Target, a peptidase C39-like domain-containing protein from Xanthomonadaceae: MIQRHQLFRHEPHNDIYGDCHRTAIACLMDMEPWRVPHFTQLAATQPGYAWERGVSEFLASHGLCSVDVAFGPGNGVEGVFAYMESRNPGIRYLLGGMSPRGTNHTVIACGGGYEWDPHPDGGFLVGPLSNGHYEITFLLPLSMQLRSAA

Starting design, a 67-residue minibinder: MTITINTKKELEEAIDKFSRLAKKAKRRGNDYGYSVYLDILDILKQFYGGFDDDSFSITISVSDPER

Predicted structure:
């Protein structure tokens, strides 16, 4: 994993969308953020662009896929971390929640704790996503992370 | 392919599906597909024991199984 900051702050009134999610993907994949499409911007500005398909096609082009898990309402981030430390210690994943800025946000976590916030102001997460869930994303195969350690 | 799992029945069906896909990948010598399907199965089985209709929602986004 490499640590990089996102390239855009979230300014939807100027048609500029924050790129924390694609930057977190780039960090996990050991690549610069500009090598990952800005899926959120594309979905907002290109008619017919499906955000989920764009992510899936990008990952597939690098031999990867994803599994996303939304934790039920009422789970705090500490519940997510307890589960992940118990079942997936040392595994890096994307973690979705609400930023201190009041926006849906994506950070990198490892096992039972935060690891990197792509936002230059930091602060990680203060609550679940606007839909009421914390969400995690596994990038598969998990051996991708182990190869970088070798 | 994209699969969304909201119920325990759907989770059981997904485990069965990816078990069959893993078997197929192994028979065909598709080491990449086998590794991915085993990781998916491991994740699904982690959530099976605590899963009910409001506990979790799981979305799997993986390439066409004919890869």
């Amino acid at each position: 994993m490499i640590q990089r900051h996102q390239l855009f702050r979230h300014e939807p009134h100027n048609d500029i969308y924050g790129d924390c999610h694609r930057t977190a993907i780039a960090c996990l994949m050991d690549m610069e953020p500009w090598r990952v499409p800005h899926f959120t911007q594309l979905a907002a500005t290109q008619p017919g662009y499906a955000w989920e398909r764009g992510v899936s096609e990008f990952l597939a082009s690098h031999g990867l896929c994803s599994v996303d898990v939304a934790f039920g309402p009422g789970n705090g981030v500490e519940g997510v971390f307890a589960y992940m430390e118990s079942r997936n210690p040392g595994i890096r994943y994307l973690l979705g929640g609400m930023s201190p800025r009041g926006t849906n946000h994506t950070v990198i976590a490892c096992g039972g704790g935060y690891e990197w916030d792509p936002h230059p102001d930091g602060g990680f997460l203060v609550g679940p996503l606007s839909n009421g869930h914390y969400e995690i994303t596994f990038l598969l195969p998990l051996s991708m992370q182990l190869r970088s350690a070798a | 392919m994209t699969i969304t799992i909201n119920t325990k029945k759907e989770l059981e069906e997904a485990i069965d599906k990816f078990s069959r896909l893993a078997k197929k990948a192994k028979r065909r010598g598709n080491d990449y597909g086998y590794s991915v399907y085993l990781d998916i199965l491991d994740i699904l089985k982690q959530f099976y024991g605590g899963f009910d209709d409001d506990s979790f929602s799981i979305t799997i986004s993986v390439s066409d199984p004919e890869r």

The site centred on the target's strand from Cys65 to Phe71. The binder's second strand paired with it through backbone hydrogen bonds, while the binder's second helix lay alongside, reaching from the target's Leu140 and Pro141 to its Tyr83 and Asn88.

All structures were predicted, and every statement about binding rested on scoring those modelled interfaces, not on measurement. Each variant was made from, and compared with, the best design so far, called the parent. Changed residues always belonged to the binder.

## Variant 1: positions 47 and 60

Changing Phe47 to Glu and Ile60 to Val lowered predicted affinity sharply. In the parent, Phe47 rested against the target's Val69, Phe71 and Tyr83, and Ile60 against its Val67. The variant could not be placed reliably. Burying a carboxylate among nonpolar groups was a plausible cause, though the shorter valine may have contributed.

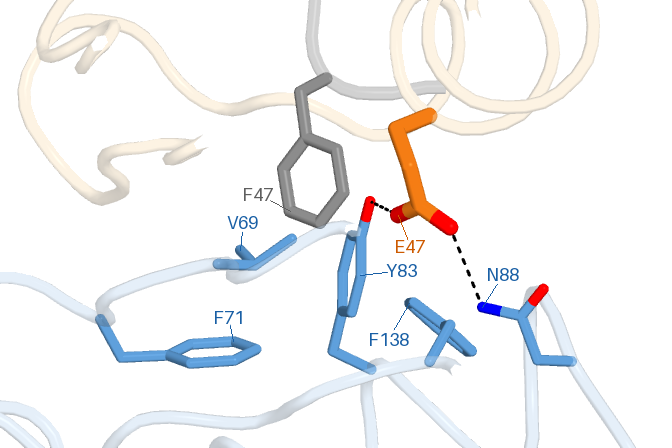
Phe47 to Glu near the target's Val69, Phe71 and Tyr83, with the old side chain gray, the new one orange and target residues blue. Each close-up shows one of several predicted models, with close polar atoms joined by dashes; a bond that most other predictions lack is treated as absent in the text.

## Variant 2: positions 35, 46, 60 and 61

Ser35 to Val, Gln46 to Asn, Ile60 to Lys and Ser61 to His were together expected to hurt badly, and the binder's position became uncertain. Gln46 had hydrogen-bonded to the target's Asn88, which a shorter amide might not reach. Lysine also brought a charge to the position facing the target's nonpolar Val67.

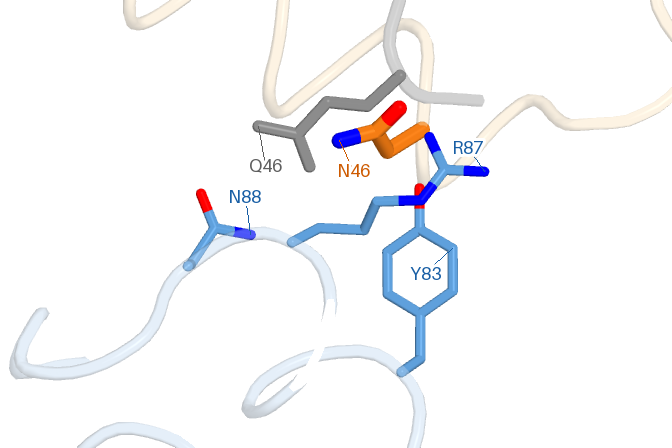
Gln46 to Asn, overlaid on the parent's pose, near the target's Tyr83, Arg87 and Asn88.

## Variant 3: positions 43, 55, 56 and 58

Ile43 to Phe, Ser55 to His, Phe56 to Glu and Ile58 to Asp were predicted to diminish binding greatly. No dependable complex emerged. Phe56 and Ile58 had both covered the target's Val69, so two acids probably suited that surface poorly. A ring replacing Ile43 may also have crowded the target's Val67, Phe138 and Leu140.

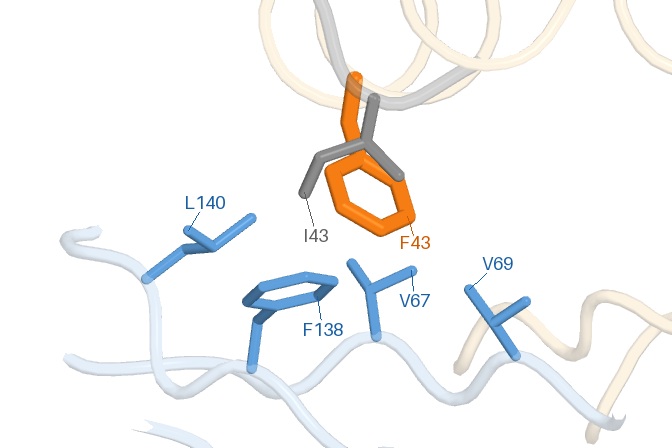
Ile43 to Phe among the target's Val67, Val69, Phe138 and Leu140.

## Variant 4: positions 47 and 62

With Phe47 to Leu and Val62 to Ala, predicted affinity fell steeply, and the docking was unresolved. Both changes kept nonpolar character but removed bulk, from beside the target's Val69, Phe71 and Tyr83 and from its Cys65, respectively. Hydrophobicity without the matching shape was apparently insufficient.

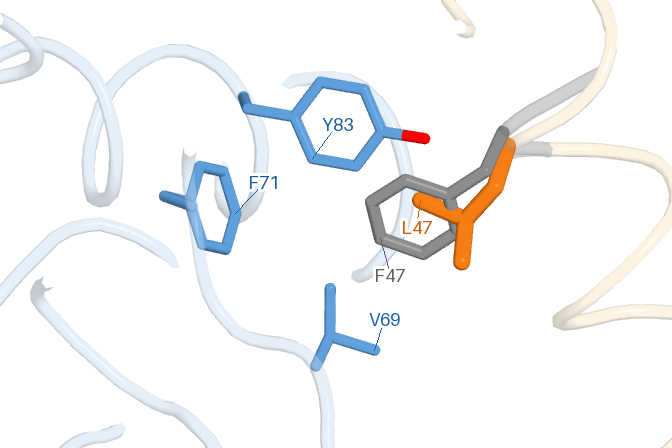
Phe47 to Leu, superimposed on the parent's pose, beside the target's Val69, Phe71 and Tyr83.

## Variant 5: positions 39, 56, 57 and 63

Asp39 to Ile, Phe56 to Arg, Ser57 to Val and Ser63 to Trp brought a large drop in predicted affinity, with no trustworthy binding arrangement. Isoleucine could not reproduce Asp39's hydrogen bond to the backbone of the target's Leu142. Perhaps more seriously, arginine replaced the ring covering the target's Val69 and Phe71.

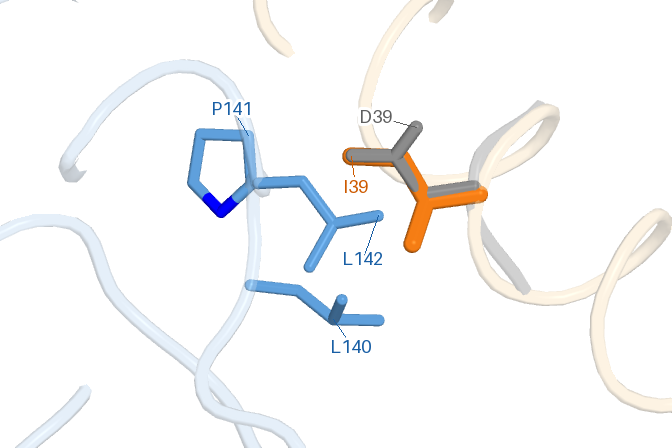
Asp39 to Ile, placed on the parent's pose, near the target's Leu140, Pro141 and Leu142.

## Variant 6: positions 39 and 63

Asp39 to Asn and Ser63 to Gly left predicted affinity essentially unchanged, and the starting design remained the parent. Asn39 hydrogen-bonded to the backbone of the target's Pro141 instead of Leu142 and lay against its Cys65 and Leu140, while the binder's Val36 lost contact with Pro141. Position 63 only grazed the target with either residue. The charge at 39 seemed dispensable.

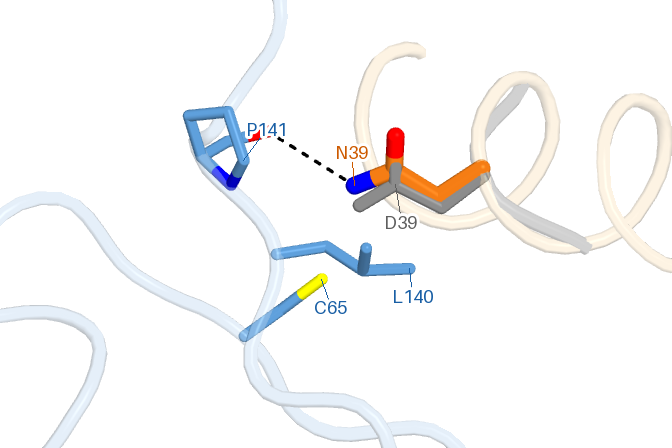
Asp39 to Asn near the target's Cys65, Leu140 and Pro141, with the parent overlaid on the new pose.

## Variant 7: positions 36 and 63

Val36 to Ile and Ser63 to Glu raised predicted affinity, and both were carried forward. Valine had touched only the target's Pro141, whereas the larger isoleucine also reached its Cys65 and Leu140. Glu63, longer than serine, hydrogen-bonded to the target's Ser56 and lay against its Ala60. Either extension could have supplied the gain.

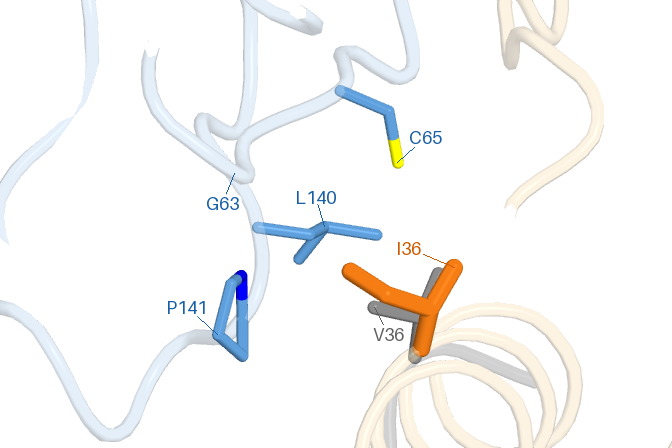
Val36 to Ile beside the target's Gly63, Cys65, Leu140 and Pro141.

## Variant 8: positions 40 and 47

Ile40 to Val and Phe47 to Gln were expected to hurt severely, and the prediction settled on no clear pose. Ile40 had only brushed the target's Val67 and Leu140 in this parent. Suspicion therefore fell mainly on glutamine, a polar substitute for the ring against the target's Val69, Phe71 and Tyr83.

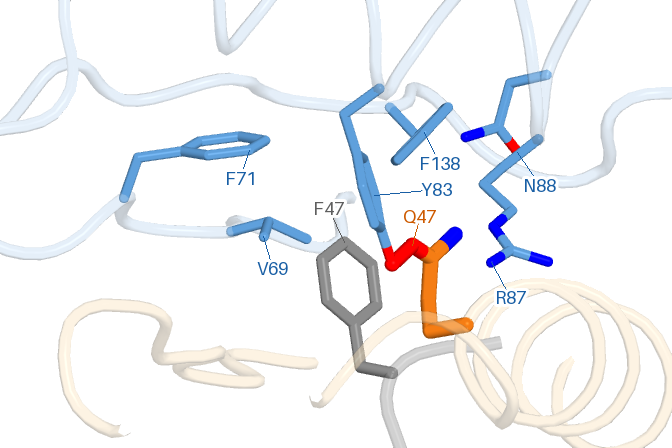
Phe47 to Gln near the target's Val69, Phe71, Tyr83 and Phe138.

## Variant 9: positions 40 and 46

After Ile40 to Tyr and Gln46 to Tyr, predicted affinity fell a long way. The complex was too uncertain to show new contacts. A bulky ring at 40 may not have fitted between the binder's helix and the target, and one at 46 may have disturbed hydrogen bonding around the target's Tyr83, Arg87 and Asn88.

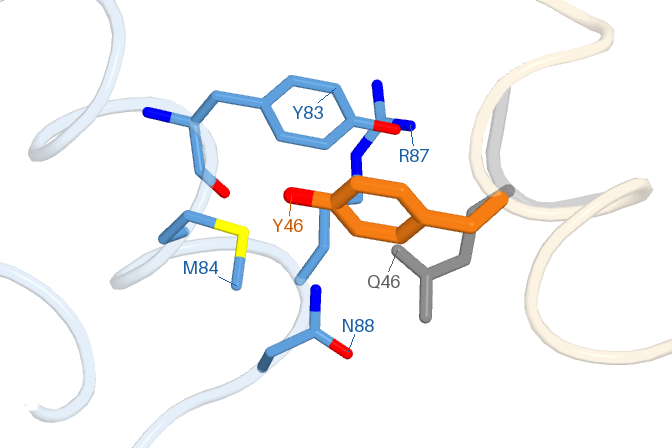
Gln46 to Tyr, overlaid on the parent's pose, near the target's Tyr83, Arg87 and Asn88.

## Variant 10: positions 32, 50, 55 and 61

Tyr32 to Leu, Gly50 to Asp, Ser55 to Asn and Ser61 to His were predicted to boost binding, and all four entered the parent. Where glycine had made no stable contact, Asp50 formed a salt bridge with the target's Arg87 and a hydrogen bond to its Tyr83. His61 kept the strand pairing, while also touching the target's Glu52 and hydrogen-bonding to its Asp68.

Leu32 gave up tyrosine's hydrogen bond to the target's Gly63 but gained contact with its Pro141, and Asn55 preserved the backbone bond to its Gly72. The added polar partnerships offered the likeliest explanation, although no change was isolated.

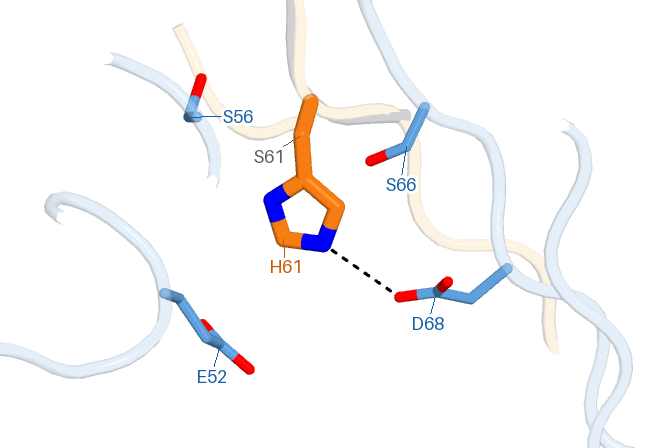
Ser61 to His beside the target's Glu52, Ser56, Ser66 and Asp68.

## Variant 11: positions 32 and 47

Leu32 to Val and Phe47 to Asn lowered predicted affinity. Asn47 hydrogen-bonded to the target's Tyr83 but abandoned its Val69 and Phe71, and the binder's Asp50 no longer lay closely against Tyr83. Val32 lost the target's Pro141. A hydrogen bond seemed poor compensation for the missing nonpolar contact.

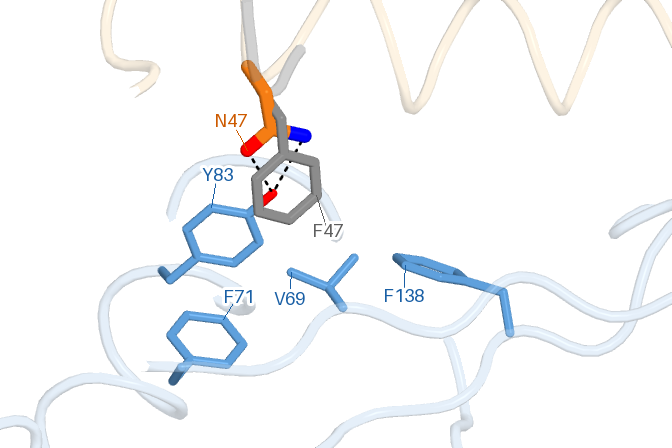
Phe47 to Asn near the target's Val69, Phe71, Tyr83 and Phe138.

## Variant 12: positions 56 and 63

Phe56 to Gly and Glu63 to Gly were expected to hurt. The first uncovered the target's Val69 and Phe71, and the second removed contacts with its Ser56 and Ala60. Glycine's flexibility may also have loosened the binder's pairing strand.

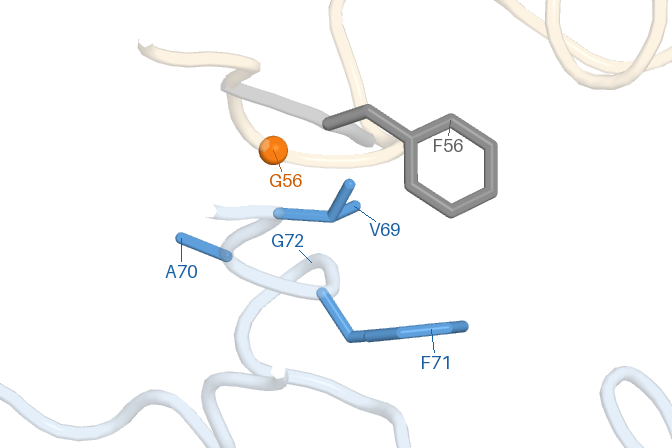
Phe56 to Gly beside the target's Val69, Ala70, Phe71 and Gly72.

## Variant 13: positions 32 and 62

Leu32 to Ser and Val62 to Trp made little difference to predicted affinity and were not retained. Ser32 let go of the target's Gly63 and Pro141, while Trp62 met its Cys65 as valine had. Other helix contacts shifted in both directions. Both positions appeared tolerant, unless opposing effects cancelled.

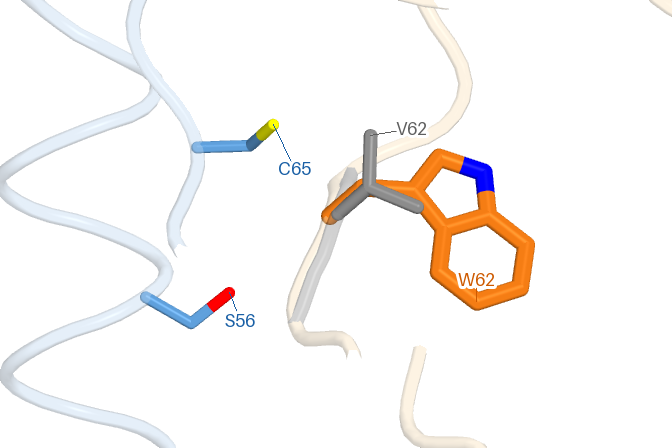
Val62 to Trp near the target's Ser56 and Cys65.

## Variant 14: positions 43, 46, 55 and 60

Ile43 to Val, Gln46 to Asp, Asn55 to Leu and Ile60 to Ser were predicted to diminish binding greatly. Val43 and Leu55 kept their partners. Asp46 gained a salt bridge with the target's Arg87 but lost glutamine's close fit against that residue and Tyr83. The small, polar Ser60 scarcely reached the target's Val67, and the binder's Leu32 and Ile36 left its Pro141. Lost packing probably outweighed the new charge pair.

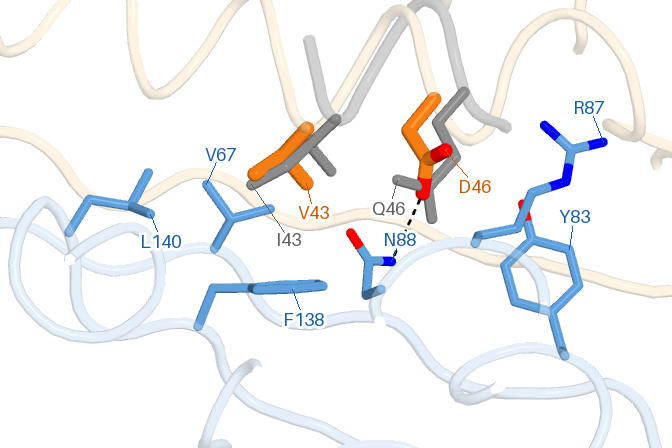
Gln46 to Asp and Ile43 to Val, with the target's Val67, Tyr83, Arg87, Asn88, Phe138 and Leu140.

## Variant 15: positions 35, 55, 57 and 60

With Ser35 to Ala, Asn55 to Ala, Ser57 to Asn and Ile60 to Leu, predicted affinity fell. Position 35 stayed marginal, Asn57 still paired with the target's Ala70, and Leu60 still touched its Val67. However, Ala55 lost the backbone bond to the target's Gly72, and the binder's Glu63 lost its bond to the target's Ser56, suggesting that the strand had loosened at both ends.

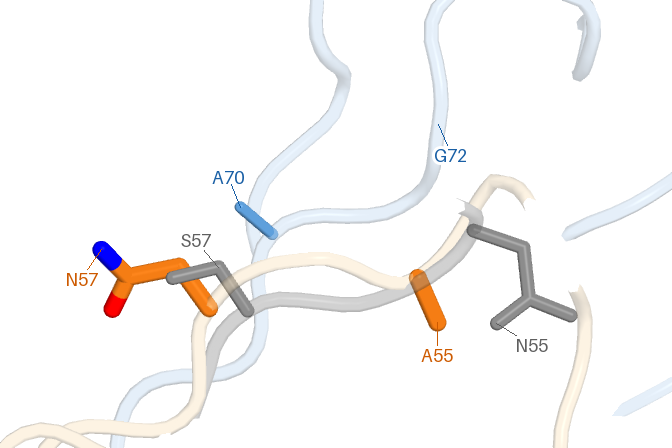
Ser57 to Asn and Asn55 to Ala beside the target's Ala70 and Gly72.

## Variant 16: positions 46, 54, 57 and 61

Gln46 to Tyr, Asp54 to Thr, Ser57 to Met and His61 to Leu were expected to hurt. Leu61 reached the target's Val55 but could not hydrogen-bond to its Asp68. Tyr46 stayed bonded to the target's Asn88, yet neither it nor Asp50 fitted closely against its Tyr83. The binder's Glu63 also approached the like-charged Glu57 of the target. These costs apparently exceeded any gain from Met57 touching the target's Ala70, while Thr54 remained peripheral.

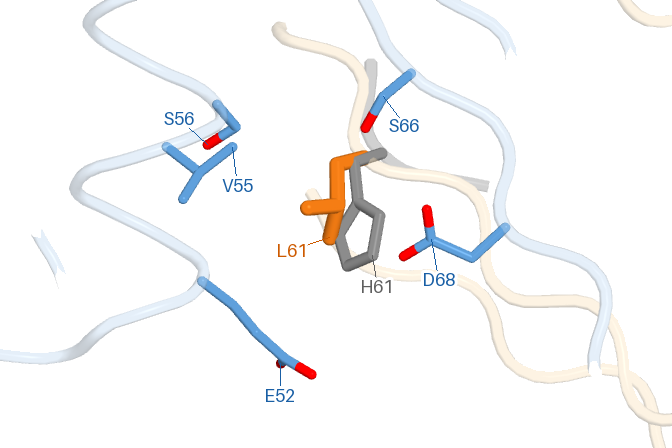
His61 to Leu near the target's Glu52, Val55, Ser66 and Asp68.

## Variant 17: positions 39 and 54

Predicted affinity rose with Asp39 to Ser and Asp54 to Gly, and this variant became the parent. Ser39 sat against the target's Leu140 and Pro141 without aspartate's hydrogen bond to Leu142, while position 54 still only skimmed the target. The binder's Ile40, Ile43 and Phe47 gained the target's Cys65, Met144 and Phe138, respectively, though other contacts with its Pro141 and Val67 lapsed. Removing an acid from nonpolar surroundings, or freeing the loop, may have helped, but the contacts gave no clear explanation.

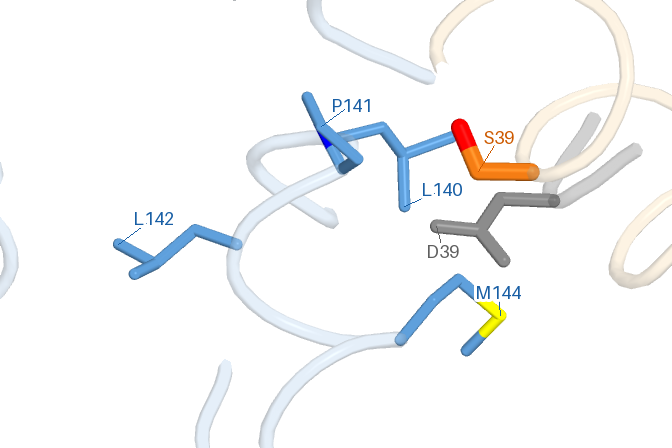
Asp39 to Ser beside the target's Leu140, Pro141, Leu142 and Met144.

## Variant 18: positions 3 and 43

Ile3 to Val and Ile43 to Val held predicted affinity about level, and the parent stood. Position 3 made no lasting target contact. Val43 lost the target's Met144 but kept its Phe138 and Leu140, which suggested that this change had not been the main cost in variant 14.

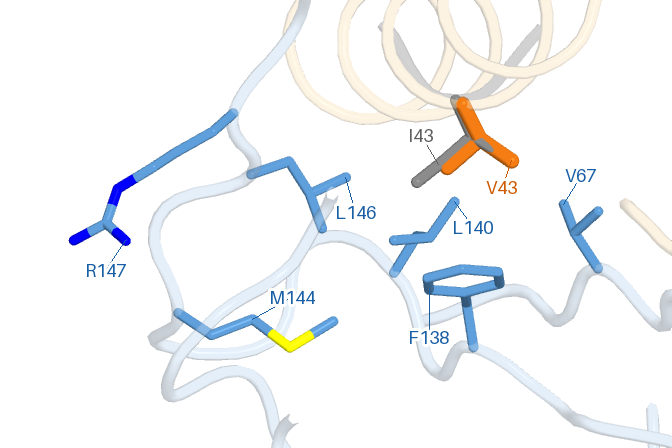
Ile43 to Val near the target's Val67, Phe138, Leu140 and Met144.

## Variant 19: positions 47 and 56

Phe47 to Tyr and Phe56 to Met were predicted to diminish binding. Tyr47 kept the target's Val69 and Tyr83 but exchanged its Phe138 for Phe71. Met56 retained the target's Val69 and Phe71 but lost Tyr83. The added hydroxyl or the missing ring may have spoiled a closely fitted aromatic cluster.

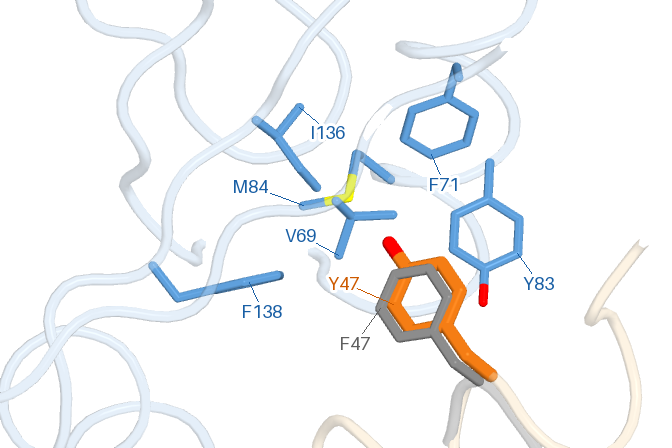
Phe47 to Tyr among the target's Val69, Phe71, Tyr83 and Phe138.

## What the target favored

The best design was variant 17, whose predicted binding was far better than that of the start: MTITINTKKELEEAIDKFSRLAKKAKRRGNDLGYSIYLSILDILKQFYGDFDDGNFSITIHVEDPER

It carried Tyr32 to Leu, Val36 to Ile, Asp39 to Ser, Gly50 to Asp, Asp54 to Gly, Ser55 to Asn, Ser61 to His and Ser63 to Glu.

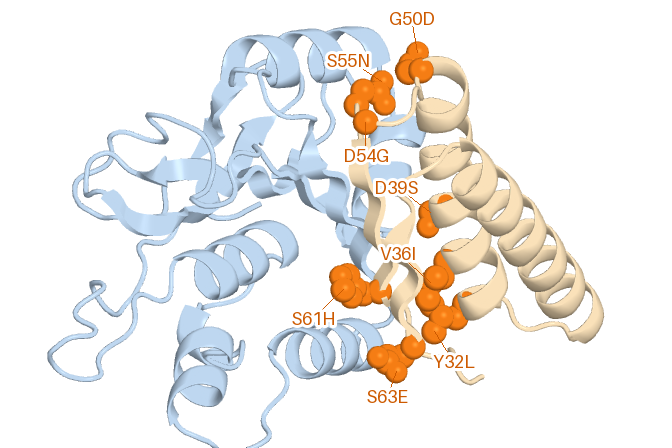
The final complex, with the target pale blue, the binder pale orange and side chains differing from the start as orange spheres.

Because changes came in groups, preferences at single positions remained inferences. The predictions favored a binder strand paired with the target's backbone from Ser66 to Gly72, beside a nonpolar core. Phenylalanines at binder positions 47 and 56 covered the target's Val69, Phe71, Tyr83 and Phe138, and every variant replacing either fared worse. Isoleucines at 58 and 60 suited the target's Val69 and Val67, those at 36 and 40 met its Cys65, and isoleucine or valine at 43 suited its Phe138 and Leu140.

Around that core, the predictions favored polar binder residues with matching partners on the target: Gln46 with Asn88 and Arg147, Asp42 with Arg147, Asp50 with Tyr83 and Arg87, His61 with Asp68, and Glu63 with Ser56. Small residues at binder positions 39 and 54 were favored as a pair, while 32 and 62 appeared more permissive. The predictions argued against large rings at 40 and 43, against replacing Gln46, and above all against charged, polar or much smaller side chains at 47, 56, 58 and 60.